Scientist: How does a small helical binder cover exposed leucines and valines while accommodating the arginines beside them? That is the problem at this site on a putative NADH-flavin reductase from Actinomycetes.

The target sequence is: MRIAVFGSTGATGRQVVAQALAAGHEVTAFVRDPAKAPPARDGLRIAVGQVTSDQAAVTAAVSGADAVVSALGTERNLQGLRSPTVMAQATPRIVRAMEEAEVGRLVWLSGLGVGDTMAQVPALPRLAYRVLGRVYADKAAGEQLLRRSSLDWTLVYPVMLTNGARTGRYRHGERLELRGVPTVSRADVADFVLGRVTAGDYLRKIAVIAD

The starting minibinder, 73 residues long, is: SEEDYSPEEKEVLNLARRVIKTLEKIIKKLEAQTDKKKAKARQKTIDGIKRIINMLKVQFGLDGNPDDSDFEL

Co-folded model of the target and the binder:
Amino acid sequence: MRIAVFGSTGATGRQVVAQALAAGHEVTAFVRDPAKAPPARDGLRIAVGQVTSDQAAVTAAVSGADAVVSALGTERNLQGLRSPTVMAQATPRIVRAMEEAEVGRLVWLSGLGVGDTMAQVPALPRLAYRVLGRVYADKAAGEQLLRRSSLDWTLVYPVMLTNGARTGRYRHGERLELRGVPTVSRADVADFVLGRVTAGDYLRKIAVIAD
Amino acid sequence: SEEDYSPEEKEVLNLARRVIKTLEKIIKKLEAQTDKKKAKARQKTIDGIKRIINMLKVQFGLDGNPDDSDFEL
Repeated sequence: MRIAVFGSTGATGRQVVAQALAAGHEVTAFVRDPAKAPPARDGLRIAVGQVTSDQAAVTAAVSGADAVVSALGTERNLQGLRSPTVMAQATPRIVRAMEEAEVGRLVWLSGLGVGDTMAQVPALPRLAYRVLGRVYADKAAGEQLLRRSSLDWTLVYPVMLTNGARTGRYRHGERLELRGVPTVSRADVADFVLGRVTAGDYLRKIAVIAD
Repeated sequence: SEEDYSPEEKEVLNLARRVIKTLEKIIKKLEAQTDKKKAKARQKTIDGIKRIINMLKVQFGLDGNPDDSDFEL
């Protein structure tokens, strides 16, 4: 398949790109800074642009794709101090591009604690959400736009990410029983996200994922 | 410079510092426990809290290790 990947230079996005190419997919990796793009290789195309402002670049990256994966993350430093708008600005551009190109399949990587999923967050990690409210509000705003679309979306909600191995052994569901400080590796999240590109088990549903 | 932050921005930064201090106190309470039957689970919890503290430090520019950040979202 041809997969357009947003957030492709982040730690999870790099896993998505690498695993998609290894599985024989064609990948369009959307990057803001071409110096950070993955190395050239067969099946990889680089699209350069700013997802929060450049509709034309986003539309070009989505055109001809079979599916879109977003692994967009919040920028580090000060995002919690400022009112972040990355997801609120990026999501409508991606949705518009997909609707115009008649690309229906979207797998969107979010995070456990957005919206009603806060009820699933265990007590210890929940303390951090007291200061991450603006980041999670931005994610929630973006997800509202996505949910109102006609796209075949899946929202993936991982617990705390680690840099562990790709094991293929993780739990997933609309709701999981979680205790302590649950984690999941970025490699396993990428494995799950790519599996959802062709699977129908979370069409217009959420998927919580944990080790 | 923190001197250039708005009152709202300072409020968020101070809340982040208080949450980090609370998490550090929880670590100290866990480290003071001596129940050997739960030592492995207790250490796993301590390690998880340390990951949360580092994520908050990186997110708010409080001298965290960005190469060891476990929280992208």

Colleague: It brings two helices and a loop tail to the task. All structures and binding outcomes here are computed predictions, with no experimental measurement behind them. Each trial is compared with the incumbent, the best design so far.

Scientist: What comes of phenylalanine in place of Tyr5, in the binder's opening loop?

Colleague: Predicted binding is about the same. Either ring rests against target Leu78, so the hydroxyl seems dispensable.

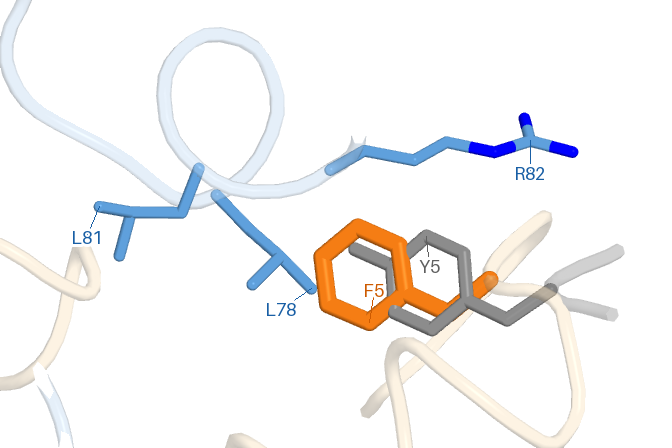
Phenylalanine (orange) in place of Tyr5 (gray), with target Leu78, Leu81 and Arg82 in blue. The close-ups each come from a single predicted structure, whose polar contacts are dashed; the description keeps to bonds found in a majority of the models.

Scientist: And glutamine in place of Ser69, in the tail?

Colleague: The change is predicted to be tolerated, without gain. A backbone hydrogen bond to target Arg186 gives way to packing against target Arg76.

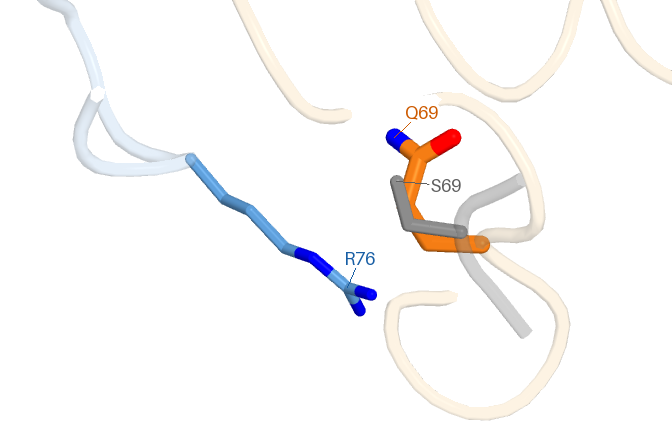
Glutamine in place of Ser69, with target Arg76.

Scientist: What about glutamate in place of its neighbor Asp70?

Colleague: Predicted affinity holds level. Aspartate lies against target Leu161, whereas the longer glutamate, with the same charge, only grazes that region.

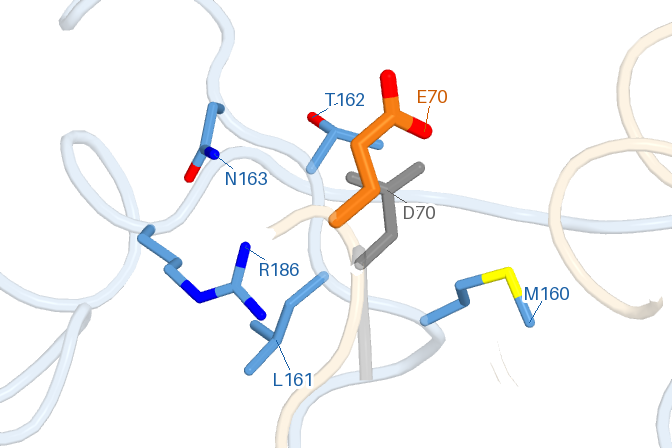
Glutamate in place of Asp70, with target Leu161, Thr162 and Arg186.

Scientist: How does the tail fare with glutamine in place of Pro66?

Colleague: It is about equal by the score. Proline's backbone hydrogen bond to target Arg76 disappears, and glutamine finds no lasting partner. New packing elsewhere, including binder Leu73 against target Leu132, may compensate.

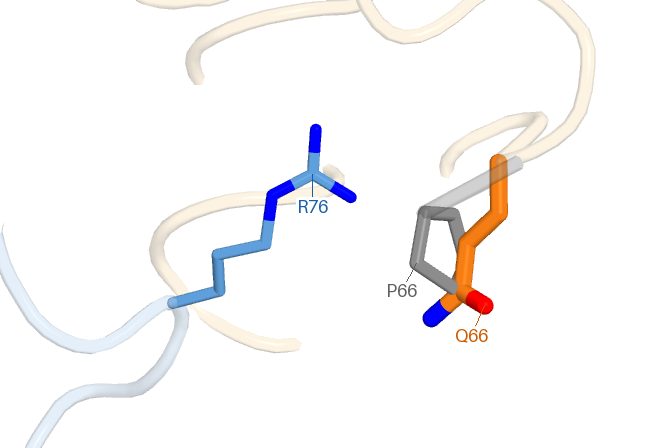
Glutamine in place of Pro66, with target Arg76.

Scientist: In the first helix, what does phenylalanine in place of Leu15 do?

Colleague: Predicted binding is weaker. Both side chains meet target Arg130 and Val131, but binder Leu23 loses target Leu127, while binder Leu56 gains target Val131. The bulkier ring may shift how the helices sit.

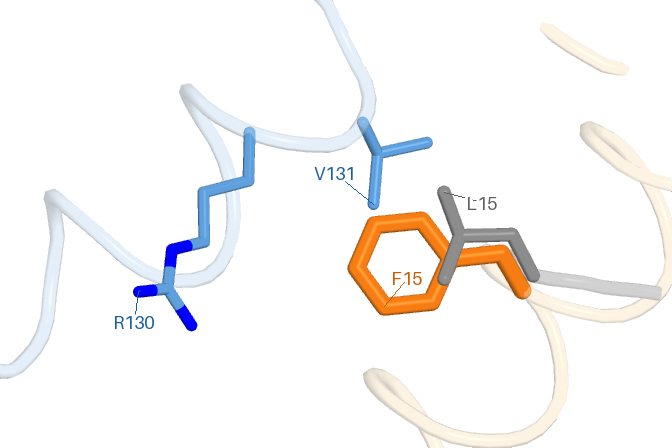
Phenylalanine in place of Leu15, with target Arg130 and Val131.

Scientist: And tryptophan in place of Ser69, back in the tail?

Colleague: The calculation has no real preference, so the starting design remains the incumbent. The indole only brushes target Arg76 and Arg186, and the backbone hydrogen bond to the latter passes from binder position 69 to Asp70.

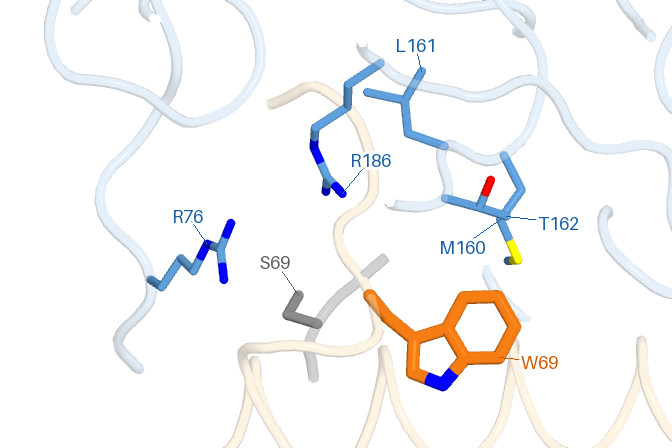
Tryptophan in place of Ser69, with target Arg76 and Arg186.

Scientist: What follows from leucine in place of Val12, in the first helix?

Colleague: Predicted affinity rises, and this becomes the incumbent. Valine scarcely reaches target Val131, while leucine nestles among target Leu78, Leu81, Arg82 and Val131. Its extra reach probably buries more nonpolar surface, outweighing some packing lost elsewhere, such as binder Met55 against target Leu132.

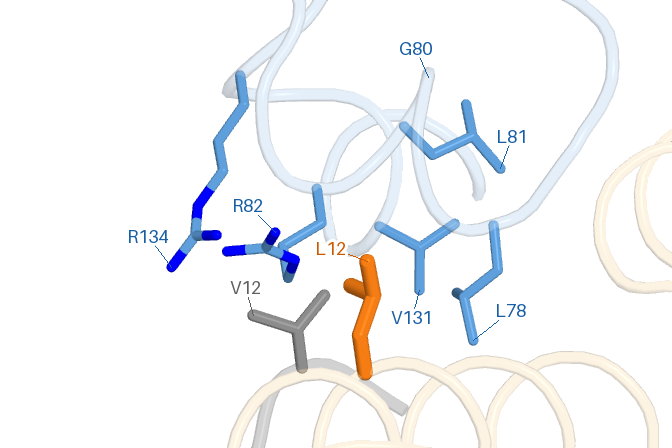
Leucine in place of Val12, with target Leu78, Leu81, Arg82 and Val131.

Scientist: How about tyrosine in place of Phe71, in the tail?

Colleague: Predicted binding hardly moves, so phenylalanine stays. Its ring sits against target Leu132, Tyr136 and Met160, and its backbone hydrogen-bonds to target Arg76. Tyrosine merely leans on that arginine. The contacts don't explain why this costs so little.

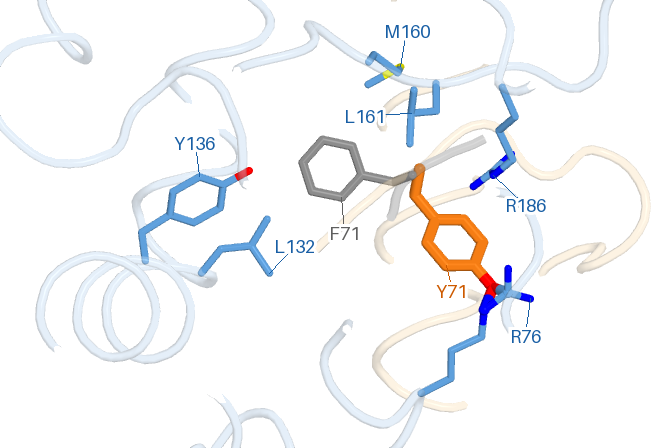
Tyrosine in place of Phe71, with target Arg76, Leu132, Tyr136 and Met160.

Scientist: What does the trial of tyrosine in place of Leu23, in the first helix, show?

Colleague: It is superior by the score and is carried forward with Leu12. Leucine touches only target Leu127. Tyrosine spreads across target Leu124, Leu127 and Ala128, and hydrogen-bonds to the backbone of Leu124 and Ala128. A broad ring tipped with a hydroxyl plausibly suits a helix offering both greasy side chains and accessible backbone.

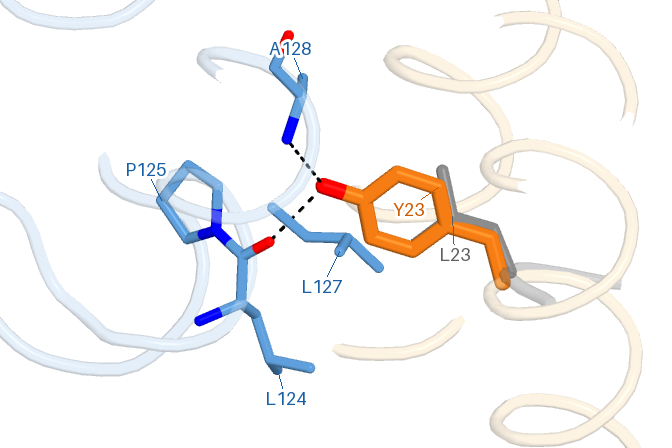
Tyrosine in place of Leu23, with target Leu124, Leu127 and Ala128.

Scientist: And tyrosine in place of Thr45, in the second helix?

Colleague: Predicted affinity is essentially unchanged, and threonine stays. It skims target Leu124 and Val181, while tyrosine settles against target Leu124 and Gly180. Added contact need not bring a predicted benefit.

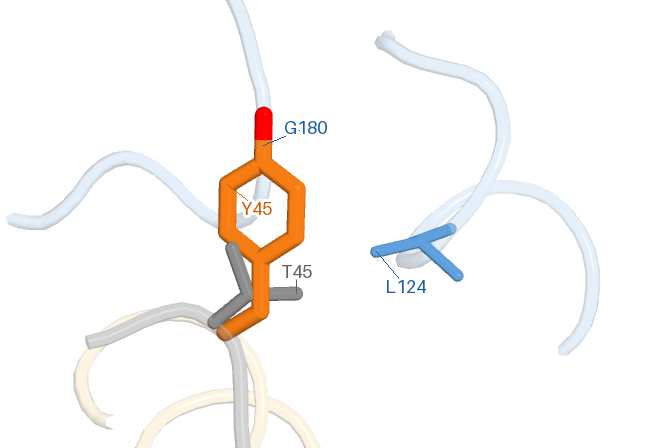
Tyrosine in place of Thr45, with target Leu124 and Gly180.

Scientist: At the tail's tip, what about alanine in place of Leu73?

Colleague: That is predicted to be tolerated, leaving the incumbent standing. Leucine contacts target Leu132 and Tyr136, with a backbone hydrogen bond to target Lys139. Alanine meets target Leu109 instead, suggesting that the tip can resettle.

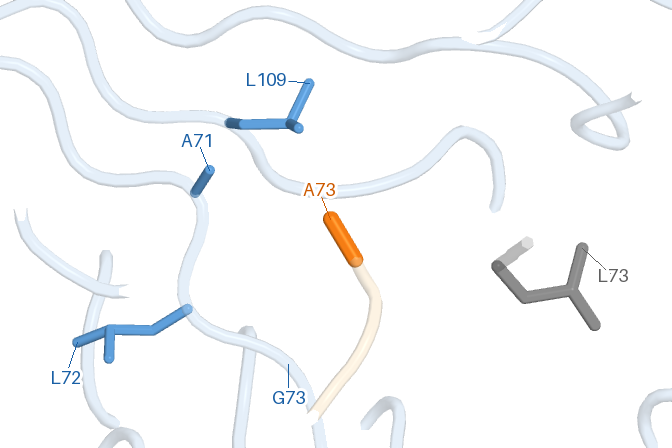
Alanine in place of Leu73, the old binder overlaid on the new pose, with target Leu109.

Scientist: What happens with threonine in place of Tyr23, in the first helix?

Colleague: Predicted affinity falls, so tyrosine stays. Threonine hardly reaches target Leu127, the hydrogen bonds to the target backbone vanish, and binder Thr22 also loses that leucine. Both reach and a well-placed hydroxyl appear to matter here.

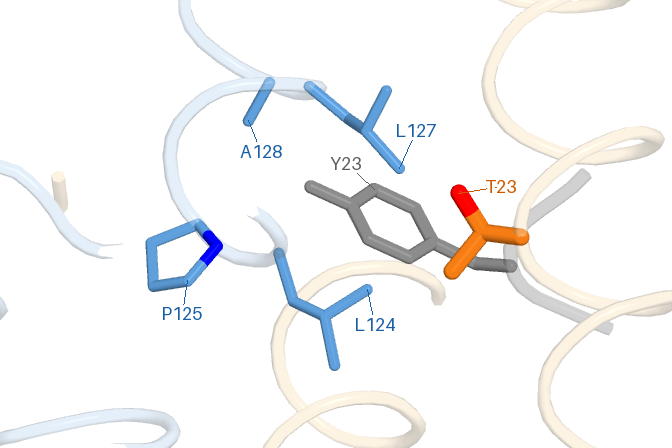
Threonine in place of Tyr23, with target Leu124, Leu127 and Ala128.

Scientist: And asparagine in place of Ser6, in the opening loop?

Colleague: By the score it is level with the incumbent, and isn't kept. Both small polar residues make only glancing contact with target Arg82.

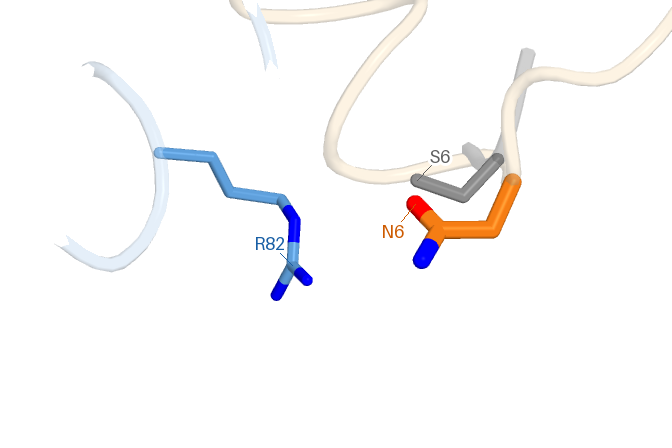
Asparagine in place of Ser6, with target Arg82.

Scientist: How does tyrosine in place of the binder's terminal Leu73 fare?

Colleague: The calculation neither favors nor disfavors it, and leucine remains. Tyrosine gives up leucine's partners to lie against target Thr74. As with alanine, the tip seems to have alternative resting places.

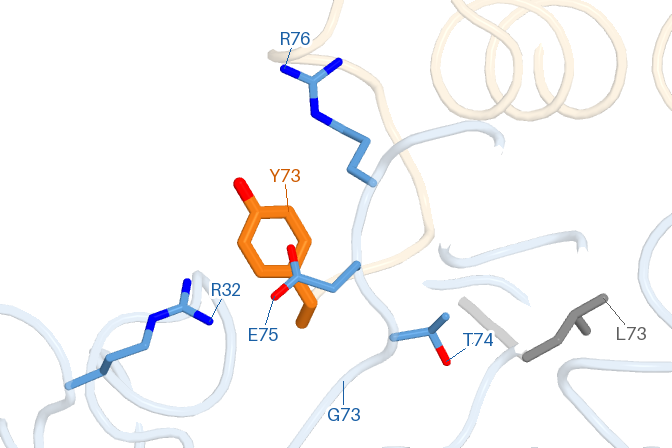
Tyrosine in place of Leu73, the old binder overlaid on the new pose, with target Thr74.

Scientist: What about arginine in place of Ile49, in the second helix?

Colleague: It is predicted to be severely damaging. Isoleucine sits against target Leu124, but with arginine the binder has no reliable modelled placement, so no new contacts can be read. Forcing a long, charged side chain into nonpolar packing is a plausible cause.

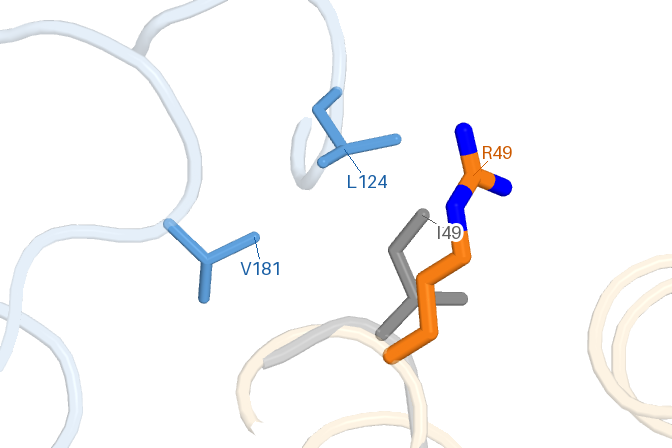
Arginine in place of Ile49, with target Leu124 and Val181.

Scientist: Further along that helix, what comes of valine in place of Phe60?

Colleague: Predicted binding is stronger, making this the incumbent. Phenylalanine covers target Leu78, Leu81 and Val131, and valine keeps only Leu78. Binder Leu12 also sheds some packing. However, binder Leu56 now meets target Ala128, and binder Gln59 hydrogen-bonds to the backbone of target Glu75. The smaller side chain may let its neighbors seat better.

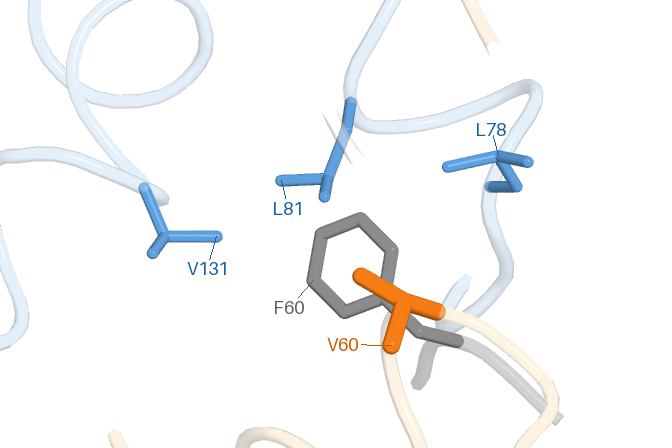
Valine in place of Phe60, with target Leu78, Leu81 and Val131.

Scientist: On this incumbent, what does tyrosine in place of Phe71 do?

Colleague: Predicted affinity again stays about level, and phenylalanine is retained. Here it contacts target Pro125, Tyr129, Leu132 and Met160, while tyrosine keeps only Met160. The contacts leave the tie unexplained.

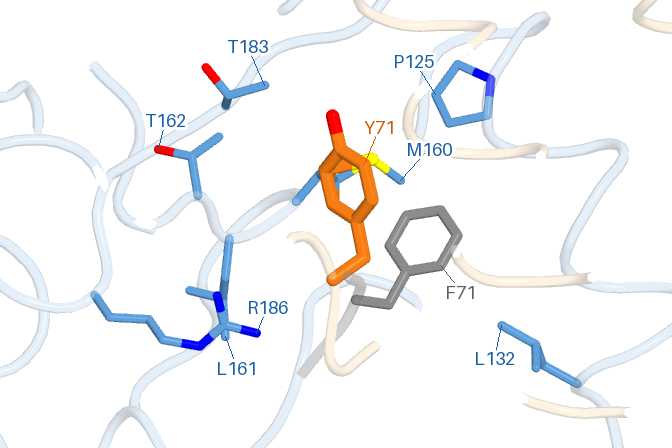
Tyrosine in place of Phe71, with target Pro125, Leu132 and Met160.

Scientist: Which design is best overall?

Colleague: The one carrying Leu12, Tyr23 and Val60. It is far superior to the start by the score, and its interface is confidently predicted.

Its sequence is: SEEDYSPEEKELLNLARRVIKTYEKIIKKLEAQTDKKKAKARQKTIDGIKRIINMLKVQVGLDGNPDDSDFEL

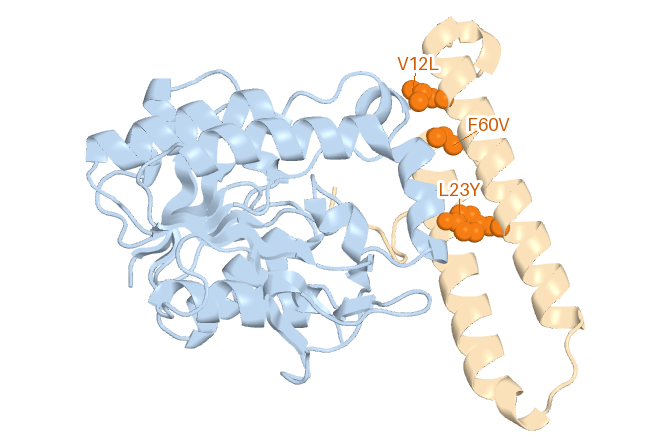
The final complex, target pale blue and binder pale orange, with the changed side chains Leu12, Tyr23 and Val60 as orange spheres.

Scientist: So what does this target want from a binder?

Colleague: The predictions favor nonpolar side chains sized to fit the target's helices. On the binder, that means leucine at 12 against target Leu81 and Arg82, leucine at 15 against target Val131, isoleucine at 49 against target Leu124, and compact valine at 60 against target Leu78. At binder position 23 they favor tyrosine, which combines packing with hydrogen bonds to the target backbone.

Around that core, binder Glu8, Glu9 and Asp70 form modelled salt bridges with target Arg134, Arg82 and Arg76, respectively, though no trial tests their charges. The changes tried in the binder's loops make little predicted difference. The calculation disfavors phenylalanine at binder positions 15 and 60, short side chains at 12 and 23 and, most strongly, arginine at 49.